The target is a DUF3024 domain-containing protein from Myroides.

Target sequence: MGKIVDFDEERIKQFVESLRSDDPEIRKKLDNDFDKDGNSYILVEVRPDWMDPSIIRRHPFAKFKFIGTQKIWKLYWLRANGKWQLYDPLLEVKDLDQIFEEIRKDPYGCFFG

Starting nanobody, numbered sequentially along the chain: EVQLVESGGGLVQPGGSLRLSCAASGFDFDISSMHWVRQAPGKGLEWIGRITYIGVTNYAPSLKSLVTISRDNSKNTLYLQMNSLRAEDTATYYCVRSEGPGGGGGLDHWGQGTTVTVSS

The two are predicted to dock like this:
């Protein structure tokens, strides 16, 4: 079976890689990854549990959802109550690079606190 | 336990500069986002800015040209550089850690503050 190359997934993978610390000791305390769920990509922080470091916790913080009929992306951030909220400052985006730049800058503290 | 200890406050003349420090302990500073907040006498809290654990800074628009936040993870120390100080910058300055990952959380640990007085 042939593999379909998902260029958007590869761009998201490269962005997530860019968030990872260059220091392996820091990566042991906090790392970055993502999960794919249908047309959604969920960015996570990866941390060992502070009580039992053999347990690895994955904490979501951003969600990108592709809307195929409109060919746009929607960006969500995770509220403290555990619910995803649409990121109002950057609605309906065609270019993932706009989302990547917004997350890096995090002007409202929605992604990195 | 989490501790944040500010230092470097004092009396400074208008137009002067000052650098505040915040010594952090009891948590993993290098993976924490940190804030500076101030409170002028008789006024409410005013957010100055923050630096994320990946090194990105954001500032209150009114202060953006006057302040710089930096961090030295090897010393577990947060810094606030202030320039062109005016009487309205007289305040107690607090070092603050934001709550947990995922954003949207509050500011969960505060230092005792260091007082800056700008007076001729």
């Amino acid at each position: 079976m042939g593999k379909i190359v998902d260029f958007d997934e590869e761009r998201i993978k490269q962005f997530v890689e860019s968030l990872r610390s260059d220091d392996p000791e820091i990566r042991k305390k906090l790392d970055n990854d993502f999960d794919k769920d249908g047309n959604s990509y969920i960015l996570v922080e990866v941390r060992p549990d502070w009580m039992d470091p053999s347990i690895i916790r994955r904490h979501p913080f951003a969600k990108f959802k592709f809307i195929g009929t409109q060919k746009i992306w929607k960006l969500y951030w995770l509220r403290a109550n555990g619910k995803w909220q649409l990121y109002d400052p950057l609605l309906e985006v065609k270019d993932l690079d706009q989302i990547f730049e917004e997350i890096r800058k995090d002007p409202y503290g929605c992604f990195f606190g | 336990e989490v501790q944040l200890v500010e230092s470097g406050g004092g009396l400074v003349q208008p137009g002067g500069s000052l650098r505040l420090s915040c010594a952090a302990s009891g948590f993993d500073f290098d993976i924490s986002s940190m804030h500076w907040v101030r409170q002028a006498p008789g006024k409410g809290l005013e957010w100055i800015g923050r630096i994320t654990y990946i090194g990105v800074t954001n500032y209150a628009p009114s202060l953006k040209s006057l302040v710089t936040i930096s961090r030295d993870n090897s010393k577990n120390t947060l810094y606030l550089q202030m320039n062109s100080l005016r009487a309205e910058d007289t305040a107690t300055y607090y070092c603050v850690r934001s709550e947990g990952p995922g954003g949207g959380g509050g500011l969960d640990h505060w230092g005792q503050g260091t007082t800056v007085t700008v007076s001729s």

Every structure and outcome here comes from a prediction, not from an experiment.

The first variant is Thr52Ala + Val56Asn + Asn58Ala, all in the binder's CDR2. Thr52 rests on target Phe112, Val56 lies against target Arg104 and Lys105, and Asn58 hydrogen-bonds to the Lys105 backbone. Against the starting nanobody, predicted binding is far better, and this becomes the parent sequence.

Ala52 keeps the Phe112 contact, Asn56 bonds to the Arg104 backbone, and Ala58 settles against target Pro107 and Tyr108. A polar group at 56 and a small nonpolar one at 58 probably suit this surface better, though no swap is tested alone.

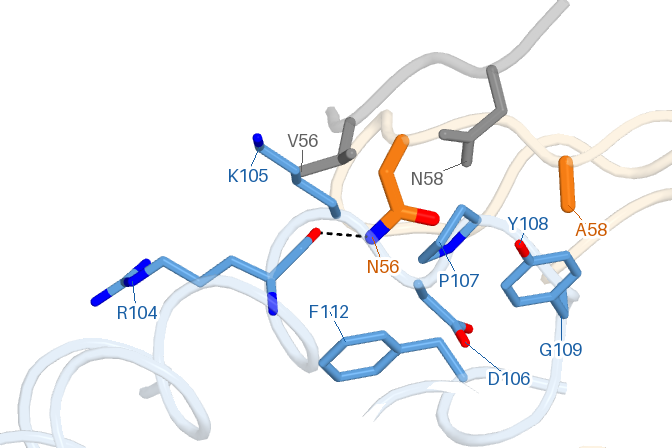
Val56Asn + Asn58Ala near target Arg104, Lys105, Pro107 and Tyr108, with old side chains gray, new ones orange and target residues blue. Only one of the repeated predictions is pictured each time, with dashes for its possible hydrogen bonds; the text counts only contacts that most of the models share.

Next is Phe27Ile + Ile31Thr + Ser33Val + Ala52Leu. In CDR1, Phe27 grazes target Trp50, Ile31 contacts target Lys29 and Leu30, and Ser33 bonds to the backbone of target Phe112, the residue Ala52 touches. This variant should bind far less tightly than the parent sequence. It has no reliable modelled placement, so crowding around Phe112 is only a guess.

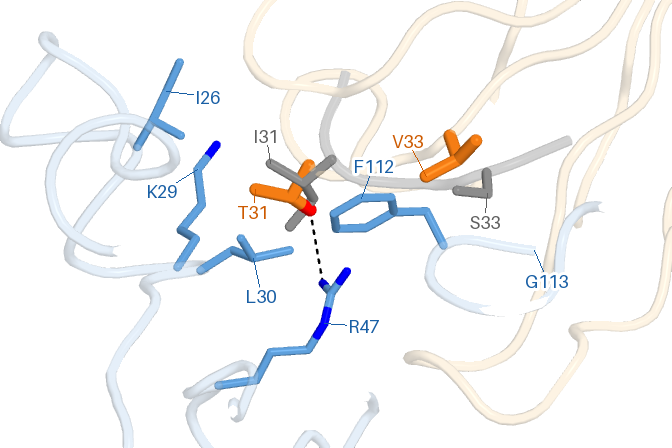
Ile31Thr + Ser33Val near target Lys29, Leu30 and Phe112.

Arg50Ser + Ile54Tyr + Gly102Tyr spans CDR2 and CDR3. Arg50 forms a salt bridge with target Asp106, Ile54 leans on target Phe112, and Gly102 makes backbone hydrogen bonds with target Phe111 and Gly113. Here is a binder predicted to fall far short of the parent sequence. Its position is uncertain, but serine cannot supply the salt bridge, and tyrosine may not fit where glycine approaches so closely.

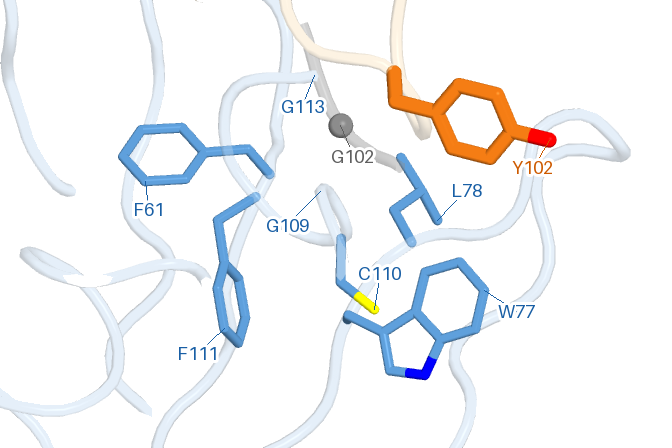
Gly102Tyr among target Phe61, Leu78, Phe111 and Gly113.

In Phe27Ser + Asp30Ser + Ala58Ile + Gly100Asn, the outgoing Asp30 pairs with target Lys29, and Ala58 meets target Pro107 and Tyr108. Phe27 and Gly100 only brush the target. When it comes to this combination, predicted binding gets much worse. Ser30 loses the salt bridge, and Ile58 keeps only Pro107, so both lost charge pairing and a poorer fit may contribute.

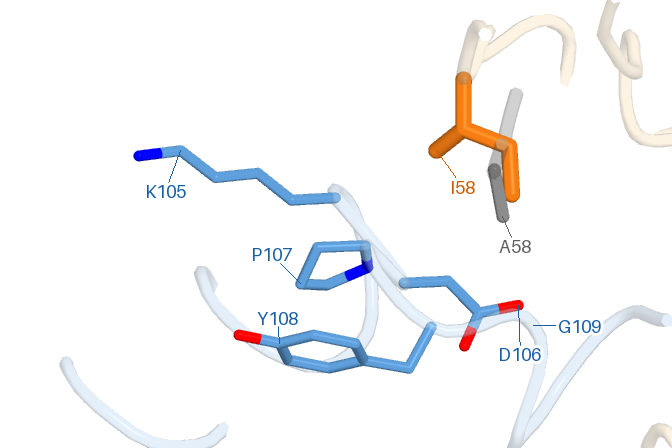
Ala58Ile beside target Pro107 and Tyr108.

Then comes Phe27Trp + Asp28Glu + Arg50Lys + Gly104Asp. Asp28 pairs with target Lys29 and Arg50 with target Asp106, while Phe27 and Gly104 make glancing contacts. In this mutant, predicted binding is sharply diminished.

Glu28 keeps its salt bridge, and Asp104 gains one with target Arg79. Lys50, however, bonds to the target's backbone and leaves Asp106 behind, which suggests that a positive charge alone does not replace arginine's broad, forked tip.

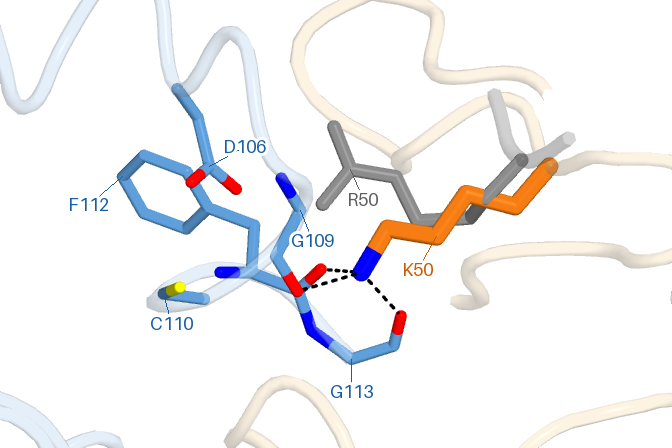
Arg50Lys near target Asp106, Gly109, Phe112 and Gly113.

Asp28Tyr + Ser33Val + Gly102Ala replaces an acidic partner of target Lys29 and two small residues that bond to the backbone at the target's C-terminus. Compared with the parent sequence, the prediction is far worse. No dependable complex emerges. Tyrosine lacks the charge and valine the hydroxyl, and even a methyl group may be too much at binder position 102.

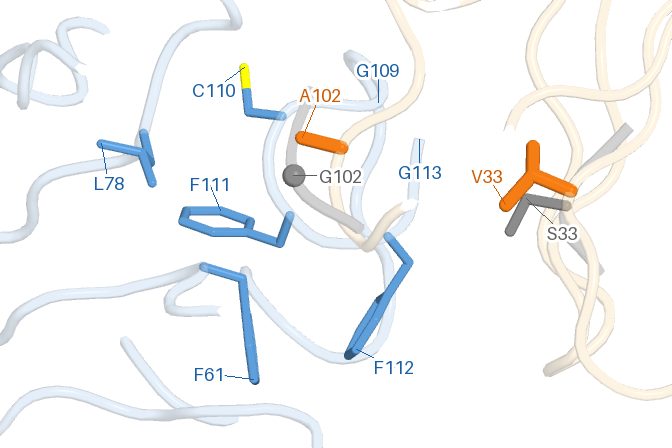
Gly102Ala + Ser33Val around target Phe111, Phe112 and Gly113.

With Phe27Trp + Ile31Pro + Gly103Leu, the residues replaced are the peripheral Phe27, Ile31 on target Lys29 and Leu30, and Gly103, whose backbone bonds to that of target Cys110. The variant should bind much more weakly than the parent sequence. Pro31 keeps Leu30 but loses Lys29, and Leu103 trades the backbone bond for a faint touch on target Gly109. Either loss could matter.

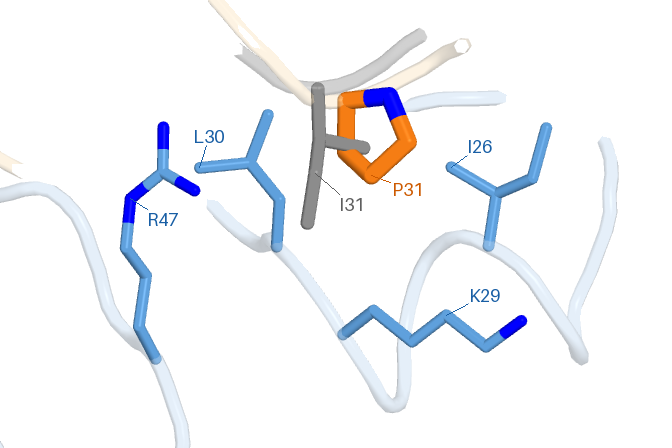
Ile31Pro beside target Lys29, Leu30 and Arg47.

Next comes Asn56Glu + Ala58Leu + Pro101Gly + Gly103Tyr. Asn56 and Gly103 bond to the target's backbone, Ala58 meets target Pro107 and Tyr108, and Pro101 nestles against target Glu45, His59 and Phe61. The binder carrying these swaps is expected to underperform the parent sequence by a wide margin.

Leu58 keeps its neighbours and Tyr103 finds target Leu78, but Glu56 loses its hydrogen bond. Gly101 offers only a backbone bond to Glu45, and probably loosens the loop too.

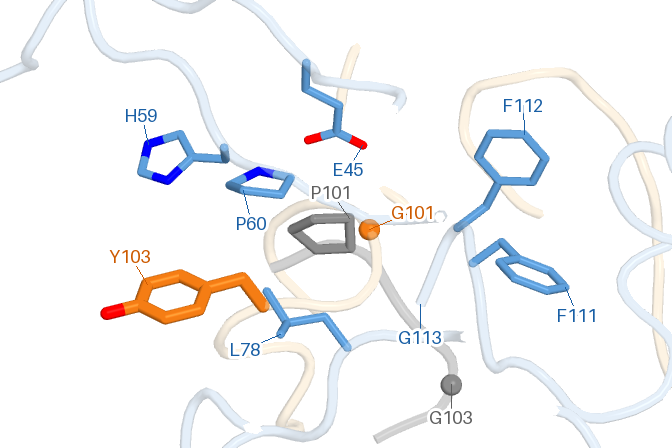
Gly103Tyr + Pro101Gly near target Glu45, His59 and Leu78, with the old binder laid onto the new pose.

Ala52Lys + Asn56Val + Ala58Asn + Gly105Ser restores two starting residues alongside two new swaps. Ala52, Asn56 and Ala58 touch target Phe112, Arg104 and Tyr108 respectively, while Gly105 has no regular partner. For this set, predicted binding gets much worse, and the binder finds no convincing placement. Val56 and Asn58 were compatible with the starting complex, so the long, charged Lys52 is a plausible suspect.

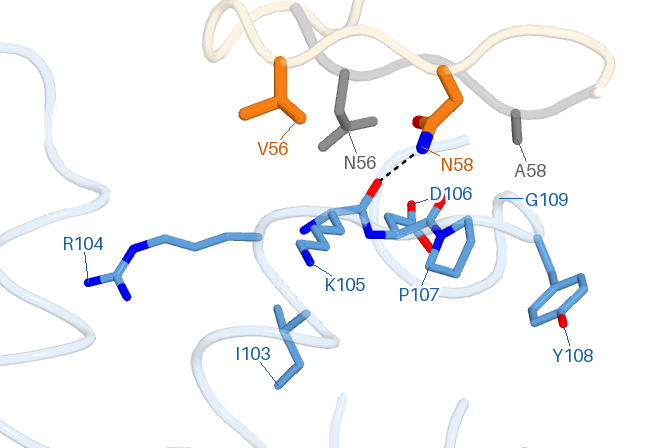
Asn56Val + Ala58Asn along target Arg104 to Tyr108.

Glu99Asp + Gly103Glu + Leu107Phe + Asp108Ser lies wholly in CDR3. Of the old residues, only Gly103 steadily engages the target, through the Cys110 backbone. This mutant shows enhanced predicted binding and becomes the new parent sequence.

Glu103 lies against target Trp77, Arg79 and Ala80, forming a salt bridge with Arg79 and a hydrogen bond to the Ala80 backbone. Binder His35 also picks up target Gly113, while Ser33 loses its bond to target Phe112. The glutamate's reach and charge offer the likeliest explanation, although the other swaps, still without steady contacts, could help shape the loop.

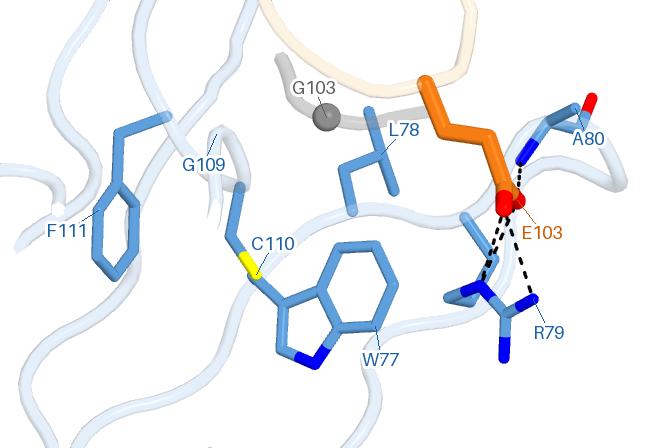
Gly103Glu near target Trp77, Arg79, Ala80 and Cys110.

Ile31Asp + Arg50Trp + Tyr53Asn + Ala58Val follows. Ile31 and Tyr53 share target Leu30, Tyr53 also covers target Phe112, Arg50 pairs with target Asp106, and Ala58 touches target Tyr108. Set against the new parent sequence, predicted binding is far worse. The arrangement cannot be modelled with confidence, but removing both nonpolar packing and a salt bridge is a likely cause.

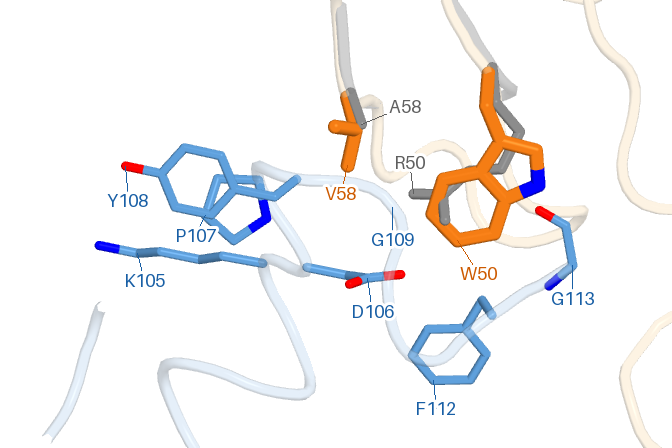
Arg50Trp + Ala58Val near target Asp106, Tyr108 and Phe112, with the variant laid onto the earlier design's pose.

In Arg50Tyr + Thr57Glu + Gly104Tyr, the old arginine holds target Asp106, Phe112 and Gly113, whereas Thr57 and Gly104 only skim the surface. This variant should bind far less tightly than the parent sequence. Tyr50 still hydrogen-bonds to Asp106, and Tyr104 reaches target His59. A neutral hydrogen bond seems a poor substitute for the salt bridge, though binder His35, Asn56 and Ala58 lose contacts as well.

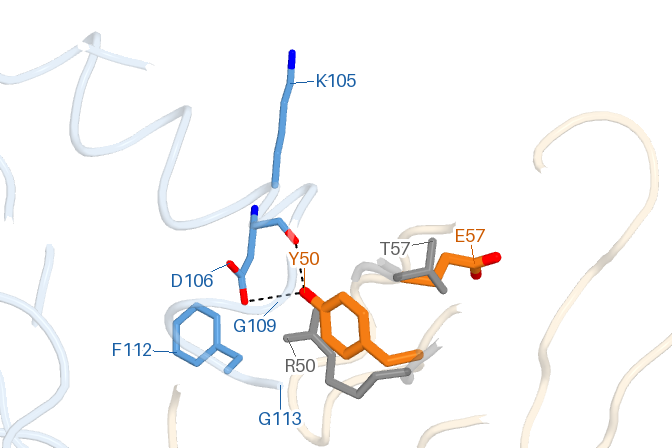
Arg50Tyr + Thr57Glu near target Lys105, Asp106 and Gly113.

His35Phe + Tyr53Trp + Asn56Asp + Tyr59Arg alters several hydrogen-bonding groups. His35 bonds to the backbone of target Gly113, Tyr53 to target Glu45, and Asn56 to the backbone of target Arg104, while Tyr59 grazes target Pro107. Here the binder is predicted to trail the parent sequence badly. There is no trustworthy structure to inspect, but phenylalanine and aspartate lack the side-chain donors those backbone bonds probably need.

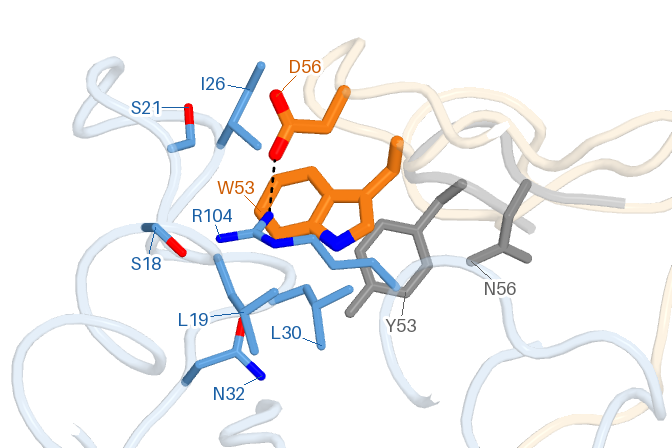
Tyr53Trp + Asn56Asp with target Leu30, Asn32 and Arg104.

Ile31Trp + Ser33Lys + Ser98Leu + Gly102Ile adds bulk at each site. Ile31 sits on target Lys29 and Leu30, both serines touch target Gly113, and Gly102 bonds to target Phe111. With these swaps, predicted binding gets far worse. No clear binding geometry appears, perhaps because the larger side chains fill the space that receives the target's C-terminus.

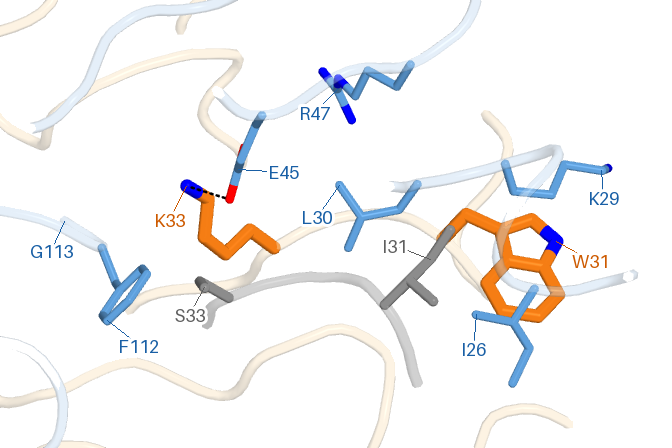
Ile31Trp + Ser33Lys near target Lys29, Leu30, Phe112 and Gly113.

Next is Ile54Trp + Gly100Thr + Gly102Val + Glu103Gln. Ile54 contacts target Phe112, Gly100 lightly touches the surface, Gly102 bonds to target Phe111, and Glu103 pairs with target Arg79. The mutant's computed binding is greatly diminished.

Val102 reaches target Leu78 and Arg79 but loses the backbone bond, and neutral Gln103 makes only faint contacts. Trp54 stays on Phe112 while binder Ala52 and Tyr53 come off it, suggesting a disturbed fit in both loops.

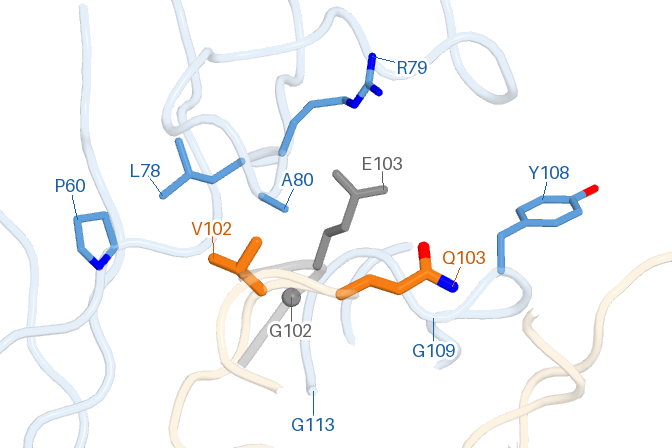
Glu103Gln + Gly102Val near target Leu78, Arg79 and Ala80.

Ile31Val + Tyr53Asn + Gly100Arg + Gly104Ala changes two barely engaged glycines and both residues on target Leu30, with Tyr53 also reaching target Glu45 and Phe112. Relative to the parent sequence, the prediction is far worse. Val31 keeps its contacts, and Arg100 meets target His59. Asn53 retains Leu30 and the Glu45 bond but not Phe112, hinting that the aromatic ring matters beyond the hydrogen bond.

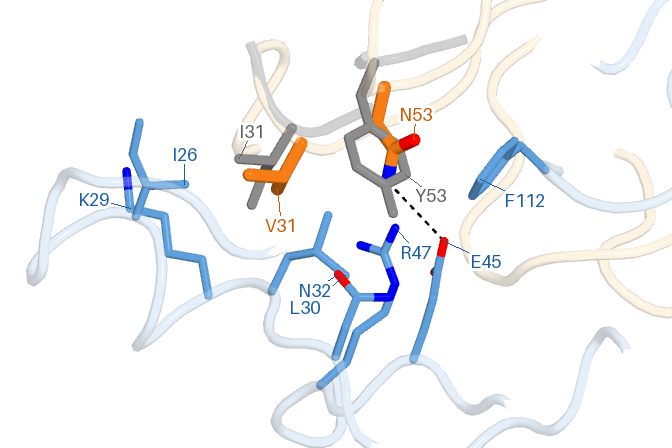
Ile31Val + Tyr53Asn among target Leu30, Glu45 and Phe112.

In Ser33Asn + Ala58Asn + Glu103Ala + Gly105Ala, the outgoing Ser33 touches target Gly113, Ala58 touches target Tyr108, Glu103 pairs with target Arg79, and Gly105 has no lasting contact. This variant should bind much less tightly than the parent sequence. Both asparagines gain bonds to the target's backbone, but Ala103 loses Arg79, and binder His35 lets go of Gly113. The new bonds apparently do not compensate.

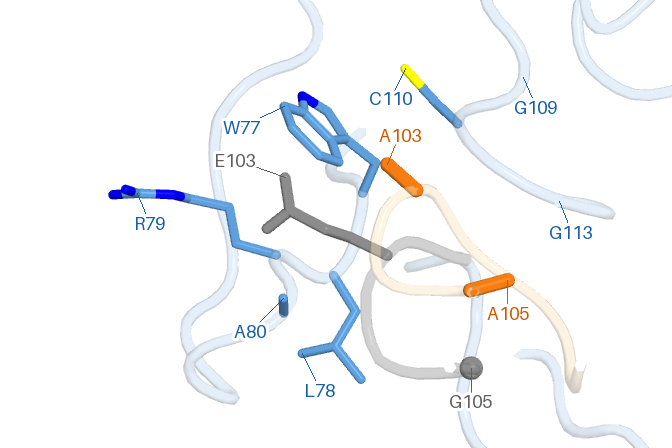
Glu103Ala + Gly105Ala near target Trp77, Arg79, Cys110 and Gly113.

The best design overall carries Thr52Ala + Val56Asn + Asn58Ala + Glu99Asp + Gly103Glu + Leu107Phe + Asp108Ser. It is predicted to bind far better than the starting nanobody, with a confidently modelled interface.

Final sequence: EVQLVESGGGLVQPGGSLRLSCAASGFDFDISSMHWVRQAPGKGLEWIGRIAYIGNTAYAPSLKSLVTISRDNSKNTLYLQMNSLRAEDTATYYCVRSDGPGEGGGFSHWGQGTTVTVSS

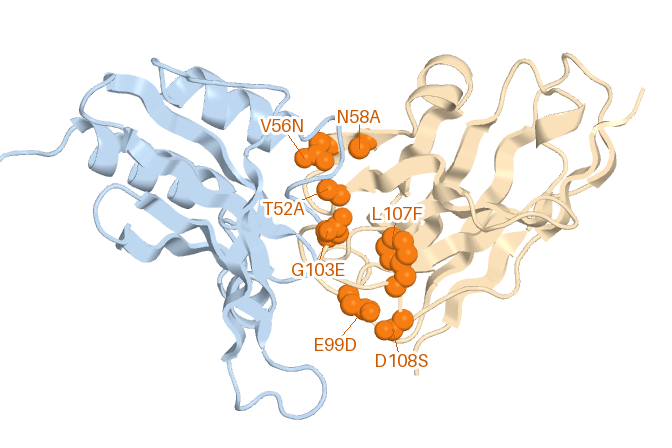
The final complex, with the target pale blue, the binder pale orange and side chains that differ from the start as orange spheres.

The predictions favor a binder that closely surrounds the target's C-terminal Phe111, Phe112 and Gly113. On the binder, that means small residues at 33, 52 and 98, glycine at 102, a hydrogen-bonding His35, and Tyr53 and Ile54 packed against target Phe112. Around this centre they favor matched charges: Arg50 for target Asp106, Glu103 for target Arg79, and an acid at 28 for target Lys29. Binder Ile31, Ala58 and Pro101 add nonpolar packing, while Asn56 bonds to the target's backbone.

Because the swaps come in groups, each preference is an inference. Taken together, the predictions argue against adding bulk around the target's C-terminus, replacing binder Arg50, Tyr53 or Gly102, or giving up the negative charge at binder position 103.